# Interface substitutions in an antibody Fv designed against Rhizobium ClpS

The target was the ATP-dependent Clp protease adapter protein ClpS from Rhizobium: MGSKDGALKPKTATKPRLKRPRLYKVILVNDDYTPREFVILVLRAVFRMSEETGYRVMMTAHKLGTCVVVVCARDIAETKASEATDLAKDAGFPLMFTTEPEE

The starting design was this antibody Fv: VH: QVQLQQSGAELVKPGASVKLSCKASGYTPRHSRWQWVKQRPGQGLEWIGEIWPLLDYINYNQKFKGKATLTVDTSSSTAYMQLSSLTSEDSAVYYCANYSSESAYWGQGTTLTVSS VL: DVVMTQTPLSLPVSLGDQASISCRSSQSRLYSNGNQNLHWYLQKPGQSPKLLIYKISNLASGVPDRFSGSGSGTDFTLKISRVEAEDLGVYFCSQIFRGLLTFGGGTKLEIK

The two are predicted to dock like this:
Amino acid sequence: MGSKDGALKPKTATKPRLKRPRLYKVILVNDDYTPREFVILVLRAVFRMSEETGYRVMMTAHKLGTCVVVVCARDIAETKASEATDLAKDAGFPLMFTTEPEE
Amino acid sequence: QVQLQQSGAELVKPGASVKLSCKASGYTPRHSRWQWVKQRPGQGLEWIGEIWPLLDYINYNQKFKGKATLTVDTSSSTAYMQLSSLTSEDSAVYYCANYSSESAYWGQGTTLTVSS
Amino acid sequence: DVVMTQTPLSLPVSLGDQASISCRSSQSRLYSNGNQNLHWYLQKPGQSPKLLIYKISNLASGVPDRFSGSGSGTDFTLKISRVEAEDLGVYFCSQIFRGLLTFGGGTKLEIK
Repeated sequence: MGSKDGALKPKTATKPRLKRPRLYKVILVNDDYTPREFVILVLRAVFRMSEETGYRVMMTAHKLGTCVVVVCARDIAETKASEATDLAKDAGFPLMFTTEPEE
Repeated sequence: QVQLQQSGAELVKPGASVKLSCKASGYTPRHSRWQWVKQRPGQGLEWIGEIWPLLDYINYNQKFKGKATLTVDTSSSTAYMQLSSLTSEDSAVYYCANYSSESAYWGQGTTLTVSS
Repeated sequence: DVVMTQTPLSLPVSLGDQASISCRSSQSRLYSNGNQNLHWYLQKPGQSPKLLIYKISNLASGVPDRFSGSGSGTDFTLKISRVEAEDLGVYFCSQIFRGLLTFGGGTKLEIK
């Protein structure tokens, strides 16, 4: 909210009343137990990814430990991370999606 | 809340196939999924498999791969299970259930009798 | 291959008794997310199963508070503080683990 908006001074005739919401990353966390196919299905269903993009995201998390799935408003990020994690919980897998602020 | 209505009892010959149905009425959560369960007389519950429309995901108990085929028609809120190559071991009551995180609604069961 | 073992197989009671039913999983897995999909069902004679307790200890909608669930790891318990006639039937536990749904063999709660 602060520095991105506040660096530039608006003209005196207008004032910026909108604050830029702080964005949040949704992060896929790798684990050794959830099948790759299930991870891709969750990415497609919750995050609207193509199969090709879902595969790339899943493989990035596999290789590096985590992968950023999307960056969005906090309430959306938390809702989608919880939804995706809950689908995995209901299937008995340890797959997790977490959130953190974007820098 | 969900009410599930299963198709009626079936009497079939060995070697035949049968297709059982399970229709939901009322509200179903977006993330709910369909379970199919076998119960022989006086015995416990045996999981056959599930179909999960949100994920486009079908998962079978290995014992029933090749025996059972699960489908769903989302427009009519109806799940189906086809059982093939029937034997007397397939005689049972078959339940469908609609599961979500905090709920599970079961149909009334369909009795299948496989008799020569 | 997960096996769910219930004890006892039959539990004769008098109305008003406390009842306790045990369910044991052959596999103990506690993932980092704390996931334990253990559920309890009651099947009354001639009826389909009905959910009583989901995720170990949560009462399903409309289930009286005389029912409770507890446990962790491999050992889980359903308790009924004061048995009523409507509680009679066969109780099943179930677990969802690595995509597989497994049921216990059942416990028949019946009048002695």

The site on ClpS spanned two helical stretches and the loops beside them. Phe38, Leu41, Val42, Ala45 and Leu87 formed a hydrophobic patch facing CDR-H2, while Lys89 through Pro94 lay mainly against the light chain.

Numbering is sequential along each chain, with no antibody scheme applied. Binder residues carry VH or VL, and residues without either label belong to ClpS. All structures and binding outcomes here were computed, and none was measured.

## Round 1: VL I96V + VL F97R

In CDR-L3, VL Ile96 rested against target Ala91, and VL Phe97 only grazed Gly92. With valine and arginine in their places, the variant ranked worse than the starting design.

Both new residues made much the same contacts as the old ones, although VH Leu55 lost touch with Val42. The local contacts did not explain the decline.

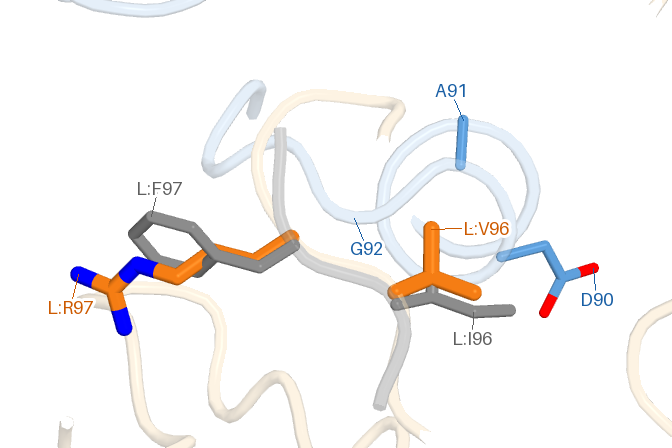
VL I96V + VL F97R beside target Asp90, Ala91 and Gly92, with old side chains in gray, new ones in orange and target residues in blue. In every panel, a dashed line is a polar contact in that particular model; the text follows the consensus of the predictions, so the two can differ.

## Round 2: VH Y57W + VL Y31F

Two tyrosines were exchanged for other aromatics. VH Tyr57 had leaned on target Phe38 and Leu41, and VL Tyr31 on target Tyr33, Phe93 and Pro94. The pair came out ahead in the prediction and was carried forward.

VH Trp57 kept its predecessor's partners and also reached Glu37, while VL Phe31 held on to Tyr33 and Pro94. The larger indole may have covered the helix more fully, but neither substitution was tested alone.

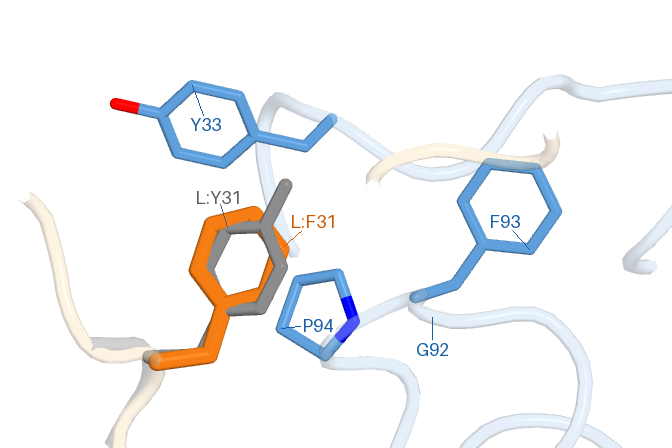
VL Y31F with target Tyr33, Gly92, Phe93 and Pro94.

## Round 3: VH L54Q + VL F97H

Glutamine replaced VH Leu54, which sat against target Leu87, and histidine replaced VL Phe97 at the fringe of Gly92. By the model, this variant was less likely to bind than the best design so far.

VH Gln54 merely brushed Ala45, and VL His97 remained peripheral. The salt bridge from VH Arg30 to Glu83 disappeared, as did the contact between VH Leu55 and Val42. A polar amide was plausibly a poor replacement for hydrophobic cover over Leu87, though the histidine may also have contributed.

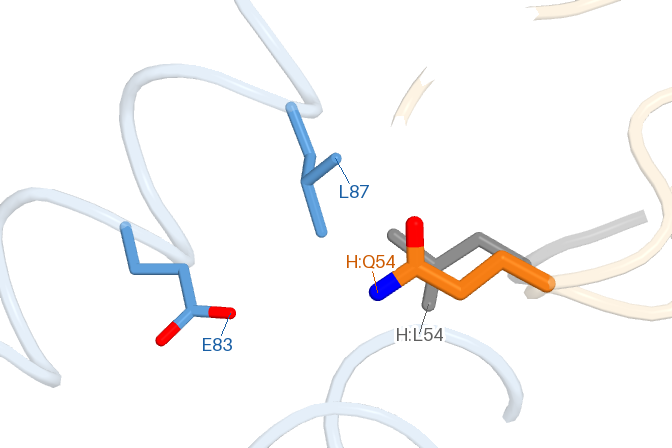
VH L54Q with target Glu83 and Leu87.

## Round 4: VH L55M + VL R98Y

VH Leu55 nestled among target Phe38, Leu41 and Val42. VL Arg98 lay against target Tyr33 and shared a backbone hydrogen bond with Gly92. Changing them to methionine and tyrosine was predicted to be very harmful.

VL Tyr98 preserved the arginine's interactions, but VH Met55 no longer met Phe38. VH Leu54 also came away from Leu87, and VL Phe31 from Tyr33. The contacts pointed toward disturbed hydrophobic packing, although this round alone could not separate the two substitutions.

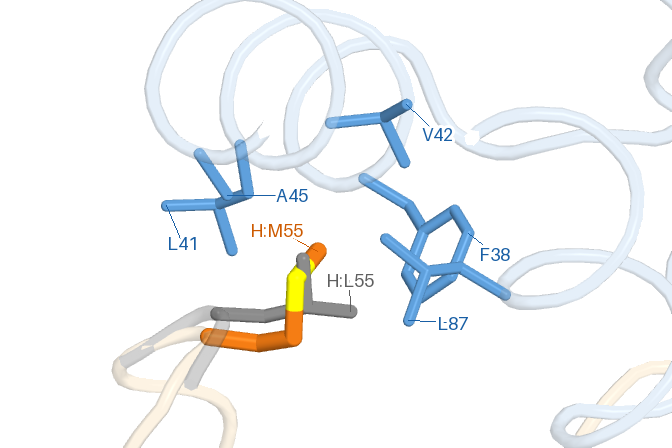
VH L55M with target Phe38, Leu41, Val42, Ala45 and Leu87.

## Round 5: VH S101L

VH Ser101 in CDR-H3, which had only marginal contact with target Asp90, became leucine. The variant came out behind in the prediction.

The leucine was just as marginal and found no new partner. The contacts gave no clear cause, though a greasy side chain offers little to a nearby carboxylate.

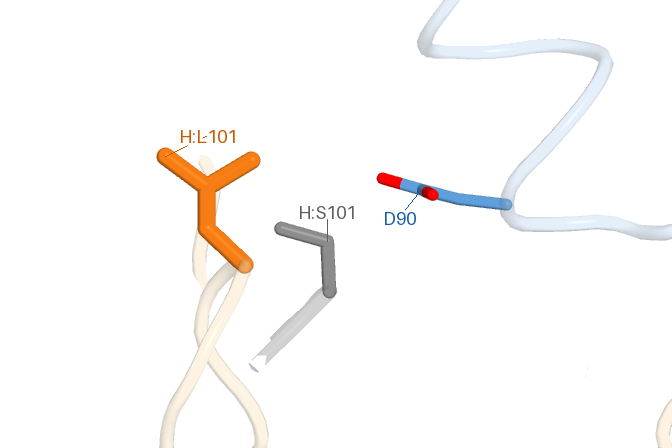
VH S101L next to target Asp90.

## Round 6: VH L55M

This time methionine was the only substitution, again replacing the leucine that touched target Phe38, Leu41 and Val42. The design ranked far worse than the best so far.

VH Met55 kept Leu41 and Val42 but lost Phe38. VH Leu54 again left Leu87, and the salt bridge between VH Arg30 and Glu83 broke. Methionine alone was therefore enough for a large drop. Hydrophobicity apparently did not suffice here, and the branched shape of leucine probably mattered.

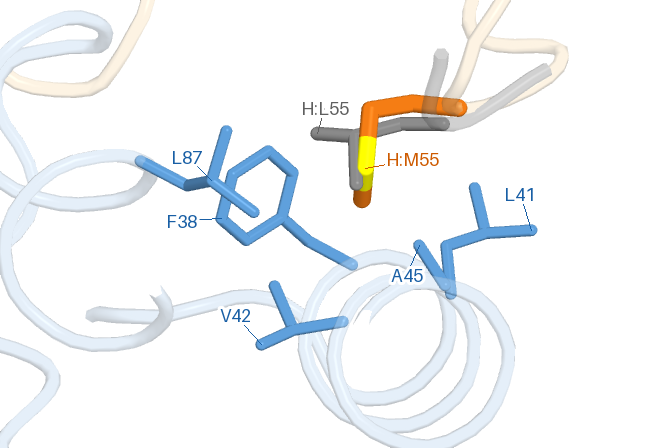
The single substitution VH L55M among target Phe38, Leu41, Val42, Ala45 and Leu87.

## Round 7: VH R30K + VH D56F

Lysine replaced VH Arg30, the salt-bridge partner of target Glu83, and phenylalanine replaced VH Asp56, which skimmed Leu41. The combination was predicted to be harmless but no help, and it was not kept.

VH Lys30 had no stable contact, and VH Phe56 still only skimmed Leu41. Elsewhere, VH Arg33 settled against Asp90 and VL Asn33 gained a hydrogen bond to the Pro94 backbone. These gains may have offset the missing salt bridge, or the bridge may have been worth little.

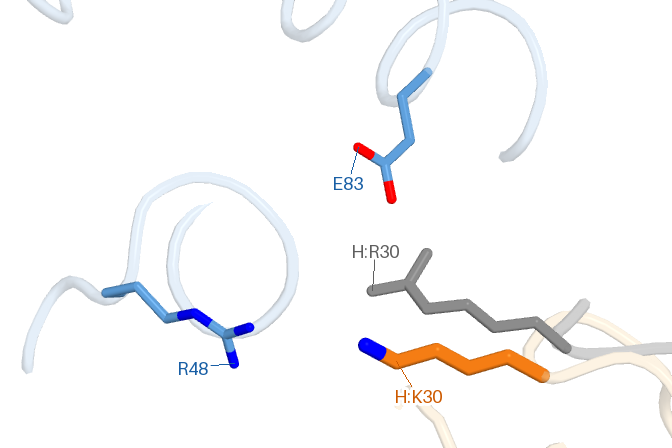
VH R30K with target Arg48 and Glu83.

## Round 8: VH W57K + VL N33E

VH Trp57 covered target Glu37, Phe38 and Leu41. VL Asn33 touched Lys89 and Met96 and hydrogen-bonded to the Phe93 backbone. With lysine and glutamate at these positions, the Fv was expected to be a much weaker binder.

The complex could not be modelled reliably, so there were no new contacts to read. Removing an aromatic cover from the helix could have been costly, as could placing a carboxylate, which cannot donate a hydrogen bond, against the loop.

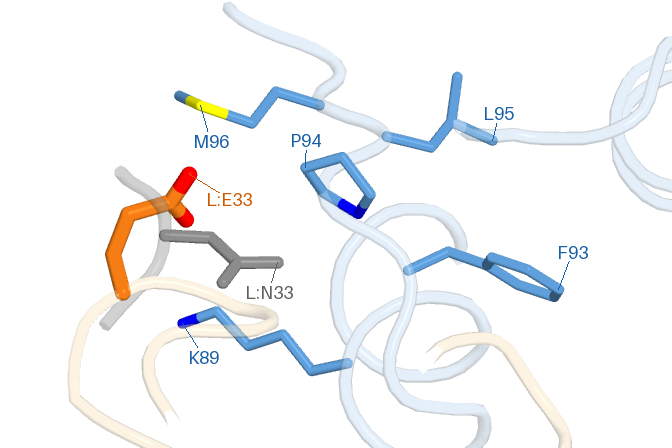
VL N33E laid onto the earlier design's pose, with target Lys89, Phe93, Pro94 and Met96.

## Round 9: VL I96T + VL R98Q

Threonine replaced VL Ile96 next to target Ala91. Glutamine replaced VL Arg98, which contacted Tyr33 and the Gly92 backbone. The prediction was essentially unchanged, and the best design so far stayed in place.

VL Thr96 still met Ala91. VL Gln98 kept the Gly92 hydrogen bond and lay against Phe93 instead of Tyr33, while VH Arg33 added contact with Asp90. The tolerance made chemical sense, since threonine is branched like isoleucine and a main-chain hydrogen bond can survive a change of side chain.

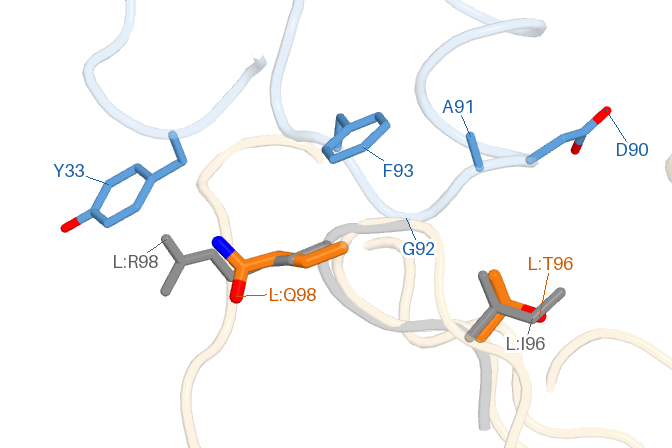
VL I96T + VL R98Q with target Tyr33, Ala91, Gly92 and Phe93.

## Round 10: VL F97I + VL G99V

VL Phe97 hardly reached target Gly92, whereas VL Gly99 formed a main-chain hydrogen bond with Ala91. Isoleucine and valine here made the design far less likely to bind, by the model.

No dependable binding pose emerged. Glycine permits close approach and backbone angles that valine disfavors, so crowding or distortion of CDR-L3 was a reasonable guess. The effect of the isoleucine could not be separated out.

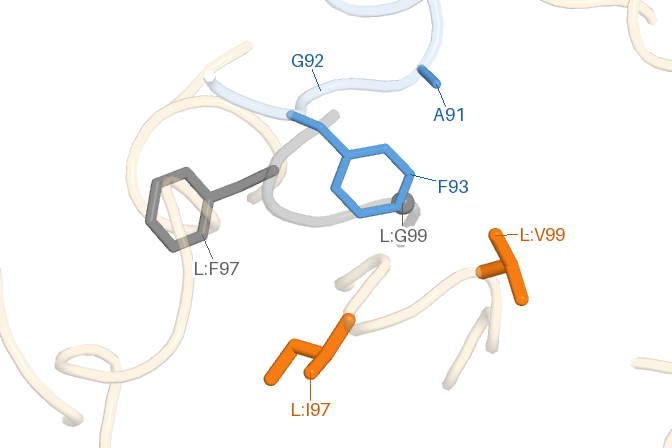
VL F97I + VL G99V with target Ala91, Gly92 and Phe93.

## Round 11: VH L55E + VL N33M

Glutamate took the place of VH Leu55 among target Phe38, Leu41 and Val42. Methionine replaced VL Asn33 beside Lys89, Phe93 and Met96. The variant fell far behind in the prediction.

Its placement on ClpS was too uncertain to interpret. Burying a charge in the hydrophobic patch seemed the likelier problem, although methionine also lacked the asparagine's hydrogen-bonding amide.

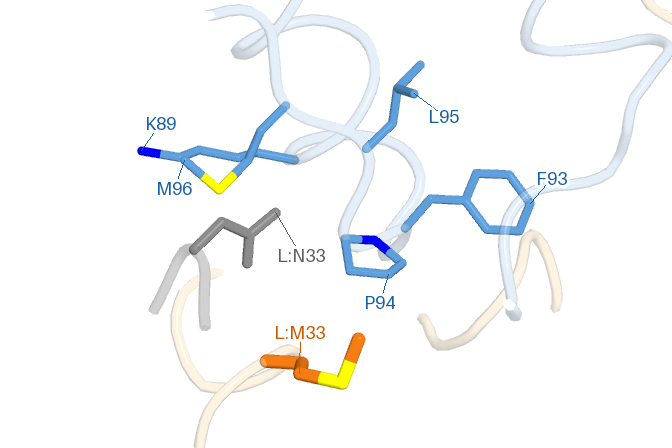
VL N33M superimposed on the earlier design's pose, with target Lys89, Phe93, Pro94 and Met96.

## Round 12: VH L55N + VL G99A

VH Leu55, in the same hydrophobic patch, became asparagine. VL Gly99, the backbone partner of target Ala91, became alanine. Together they ranked far worse than the best design so far.

Again the model gave no trustworthy complex. Asparagine is close to leucine in size but polar, and even an added methyl might have crowded the approach to Ala91. Either substitution, or both, could have been responsible.

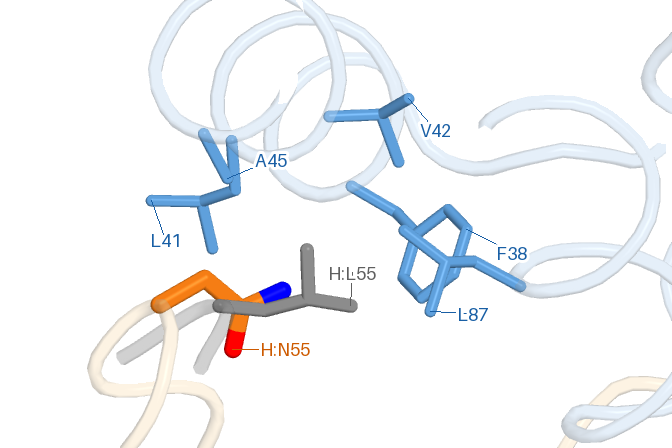
VH L55N laid onto the earlier design's pose, with target Phe38, Leu41, Val42, Ala45 and Leu87.

## Round 13: VH L55R

Arginine alone was substituted for VH Leu55, facing target Phe38, Leu41 and Val42. It was predicted to be severely harmful.

The Fv had no well-defined position on the target. A long, charged side chain presumably could neither fit the patch nor stay hydrated there, consistent with the poor showing of every variant that replaced this leucine.

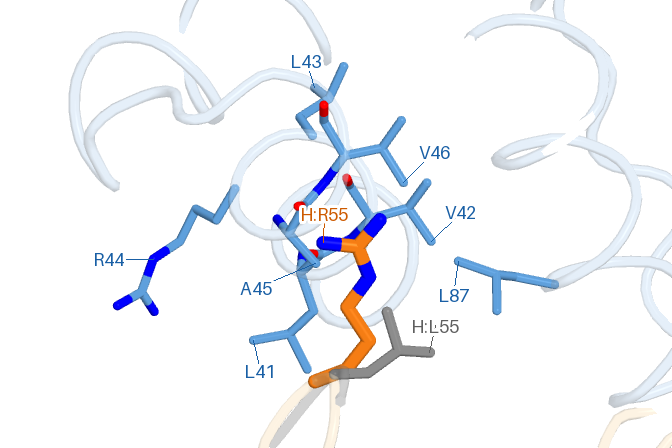
VH L55R overlaid on the earlier design's pose, with target Leu41, Val42, Arg44, Ala45 and Leu87.

## Round 14: VL N33Q + VL N35Y

Two CDR-L1 asparagines became glutamine and tyrosine. Both had touched target Lys89, and VL Asn33 had also contacted Met96 and hydrogen-bonded to the Phe93 backbone. The variant was more likely to bind, by the model, and both substitutions joined those from round 2.

VL Gln33 traded the old contacts for one with Pro94. VL Tyr35 stayed against Lys89 and added a hydrogen bond to Asp90. A tyrosine ring can lie along the aliphatic part of a lysine while its hydroxyl reaches a carboxylate, which may have helped, but the gain belonged to the pair.

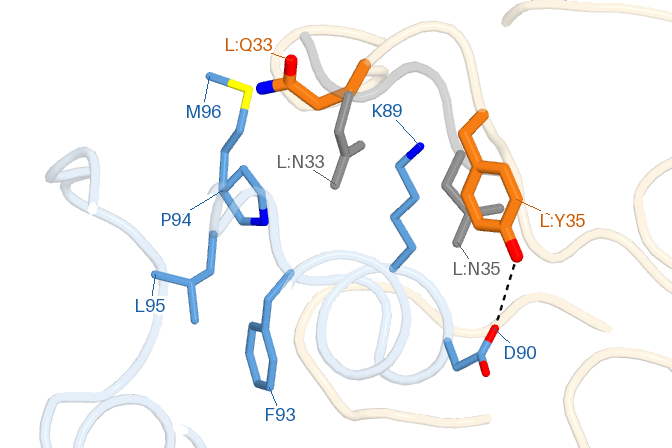
VL N33Q + VL N35Y with target Lys89, Asp90, Phe93, Pro94 and Met96.

## Round 15: VH L54Y

VH Leu54, still resting on target Leu87, was changed to tyrosine. The result was expected to be a stronger binder and became the best design so far.

VH Tyr54 lay across Ala45 and Leu87 and hydrogen-bonded to Glu83 and the Ala45 backbone. In addition, VH His31 met Glu83, VH Asp56 formed a salt bridge with Arg44, and VL Arg98 came against Tyr33. Unlike the earlier glutamine, tyrosine supplied polar interactions while keeping Leu87 covered, which probably suited the rim of the patch.

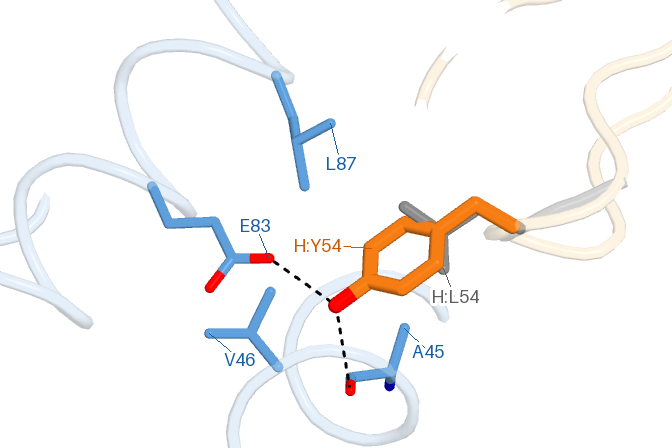
VH L54Y with target Ala45, Val46, Glu83 and Leu87.

## Round 16: VH R30K

Lysine again replaced VH Arg30, the salt-bridge partner of target Glu83, now with no accompanying substitution. The two designs ranked about level, and arginine was retained.

VH Lys30 made only glancing contact with Glu83, while VL Arg98 picked up Phe93. Together with round 7, this suggested that the salt bridge was dispensable.

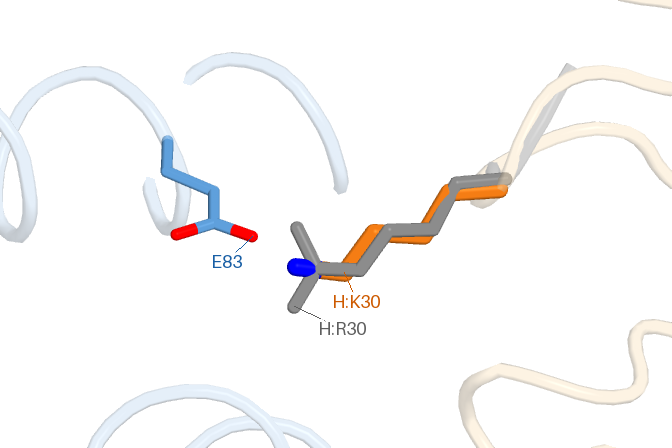
VH R30K beside target Glu83.

## Round 17: VH R33D

VH Arg33, which hydrogen-bonded to the backbone of target Asp90, became aspartate. This charge reversal came out far behind in the prediction.

VH Asp33 made no lasting contact with ClpS. The salt bridge from VH Arg30 to Glu83 was lost too, along with the contacts of VH His31 with Leu87 and VH Trp52 with Phe38. Aspartate could not donate the old hydrogen bond and was probably repelled by Asp90, which may have loosened the surrounding interface.

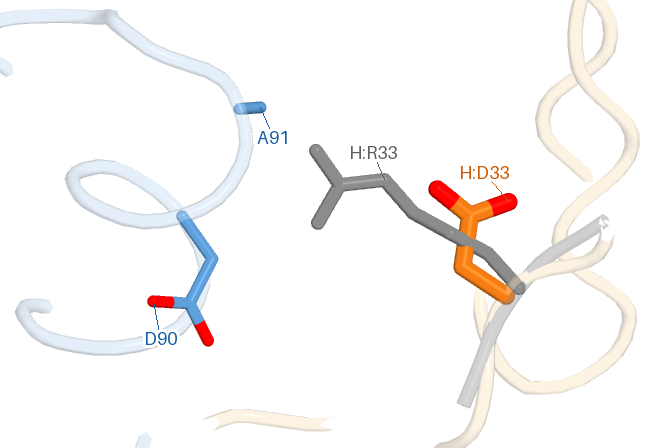
VH R33D with target Asp90 and Ala91.

## The final design

The best design overall came from round 15. It carried VH L54Y + VH Y57W + VL Y31F + VL N33Q + VL N35Y, ranked far better than the start and had a confidently predicted interface.

Its sequence was: VH: QVQLQQSGAELVKPGASVKLSCKASGYTPRHSRWQWVKQRPGQGLEWIGEIWPYLDWINYNQKFKGKATLTVDTSSSTAYMQLSSLTSEDSAVYYCANYSSESAYWGQGTTLTVSS VL: DVVMTQTPLSLPVSLGDQASISCRSSQSRLFSQGYQNLHWYLQKPGQSPKLLIYKISNLASGVPDRFSGSGSGTDFTLKISRVEAEDLGVYFCSQIFRGLLTFGGGTKLEIK

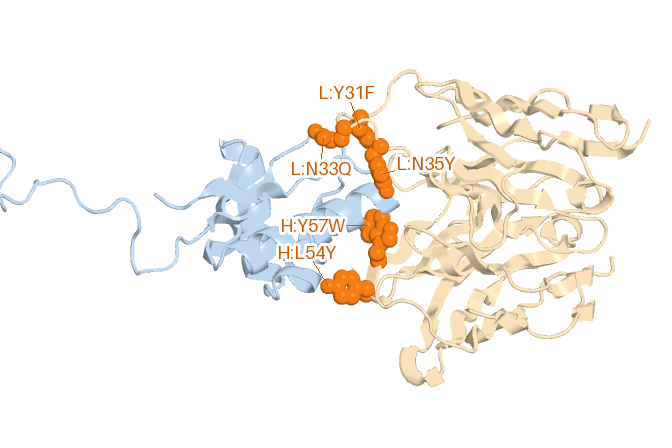
The whole final complex, with the target in pale blue, the binder in pale orange and side chains that differ from the start as orange spheres.

## What ClpS wanted from a binder

On the hydrophobic patch, the predictions favored leucine at VH 55, set against Phe38 and Val42 and flanked by aromatics. Tyrosine at VH 54, the only substitution to help on its own, combined cover over Ala45 and Leu87 with hydrogen bonds. VH Trp52 met Phe38 and Leu87, and VH Trp57 stretched from Glu37, Phe38 and Leu41 to Phe93.

Along Lys89 to Gly92, they favored hydrogen-bond donors, positive charge and close backbone pairing. In the final model, VH Arg33, VH Ser101 and VL Lys55 engaged Asp90, and VL Asn37 bonded to the Lys89 backbone. The main chains of VL Arg98 and VL Gly99 paired with Gly92 and Ala91. Aromatics completed this side, with VL Phe31 on Tyr33 and Pro94 and VL Tyr35 on Lys89, though each arrived with a second substitution.

There was room for lysine at VH 30, and for threonine and glutamine together at VL 96 and VL 98. The predictions argued against replacing VH Leu55, even with methionine, and against aspartate at VH 33 or leucine at VH 101. On the weaker evidence of paired substitutions, they also favored keeping VH 57 aromatic and leaving glycine at VL 99.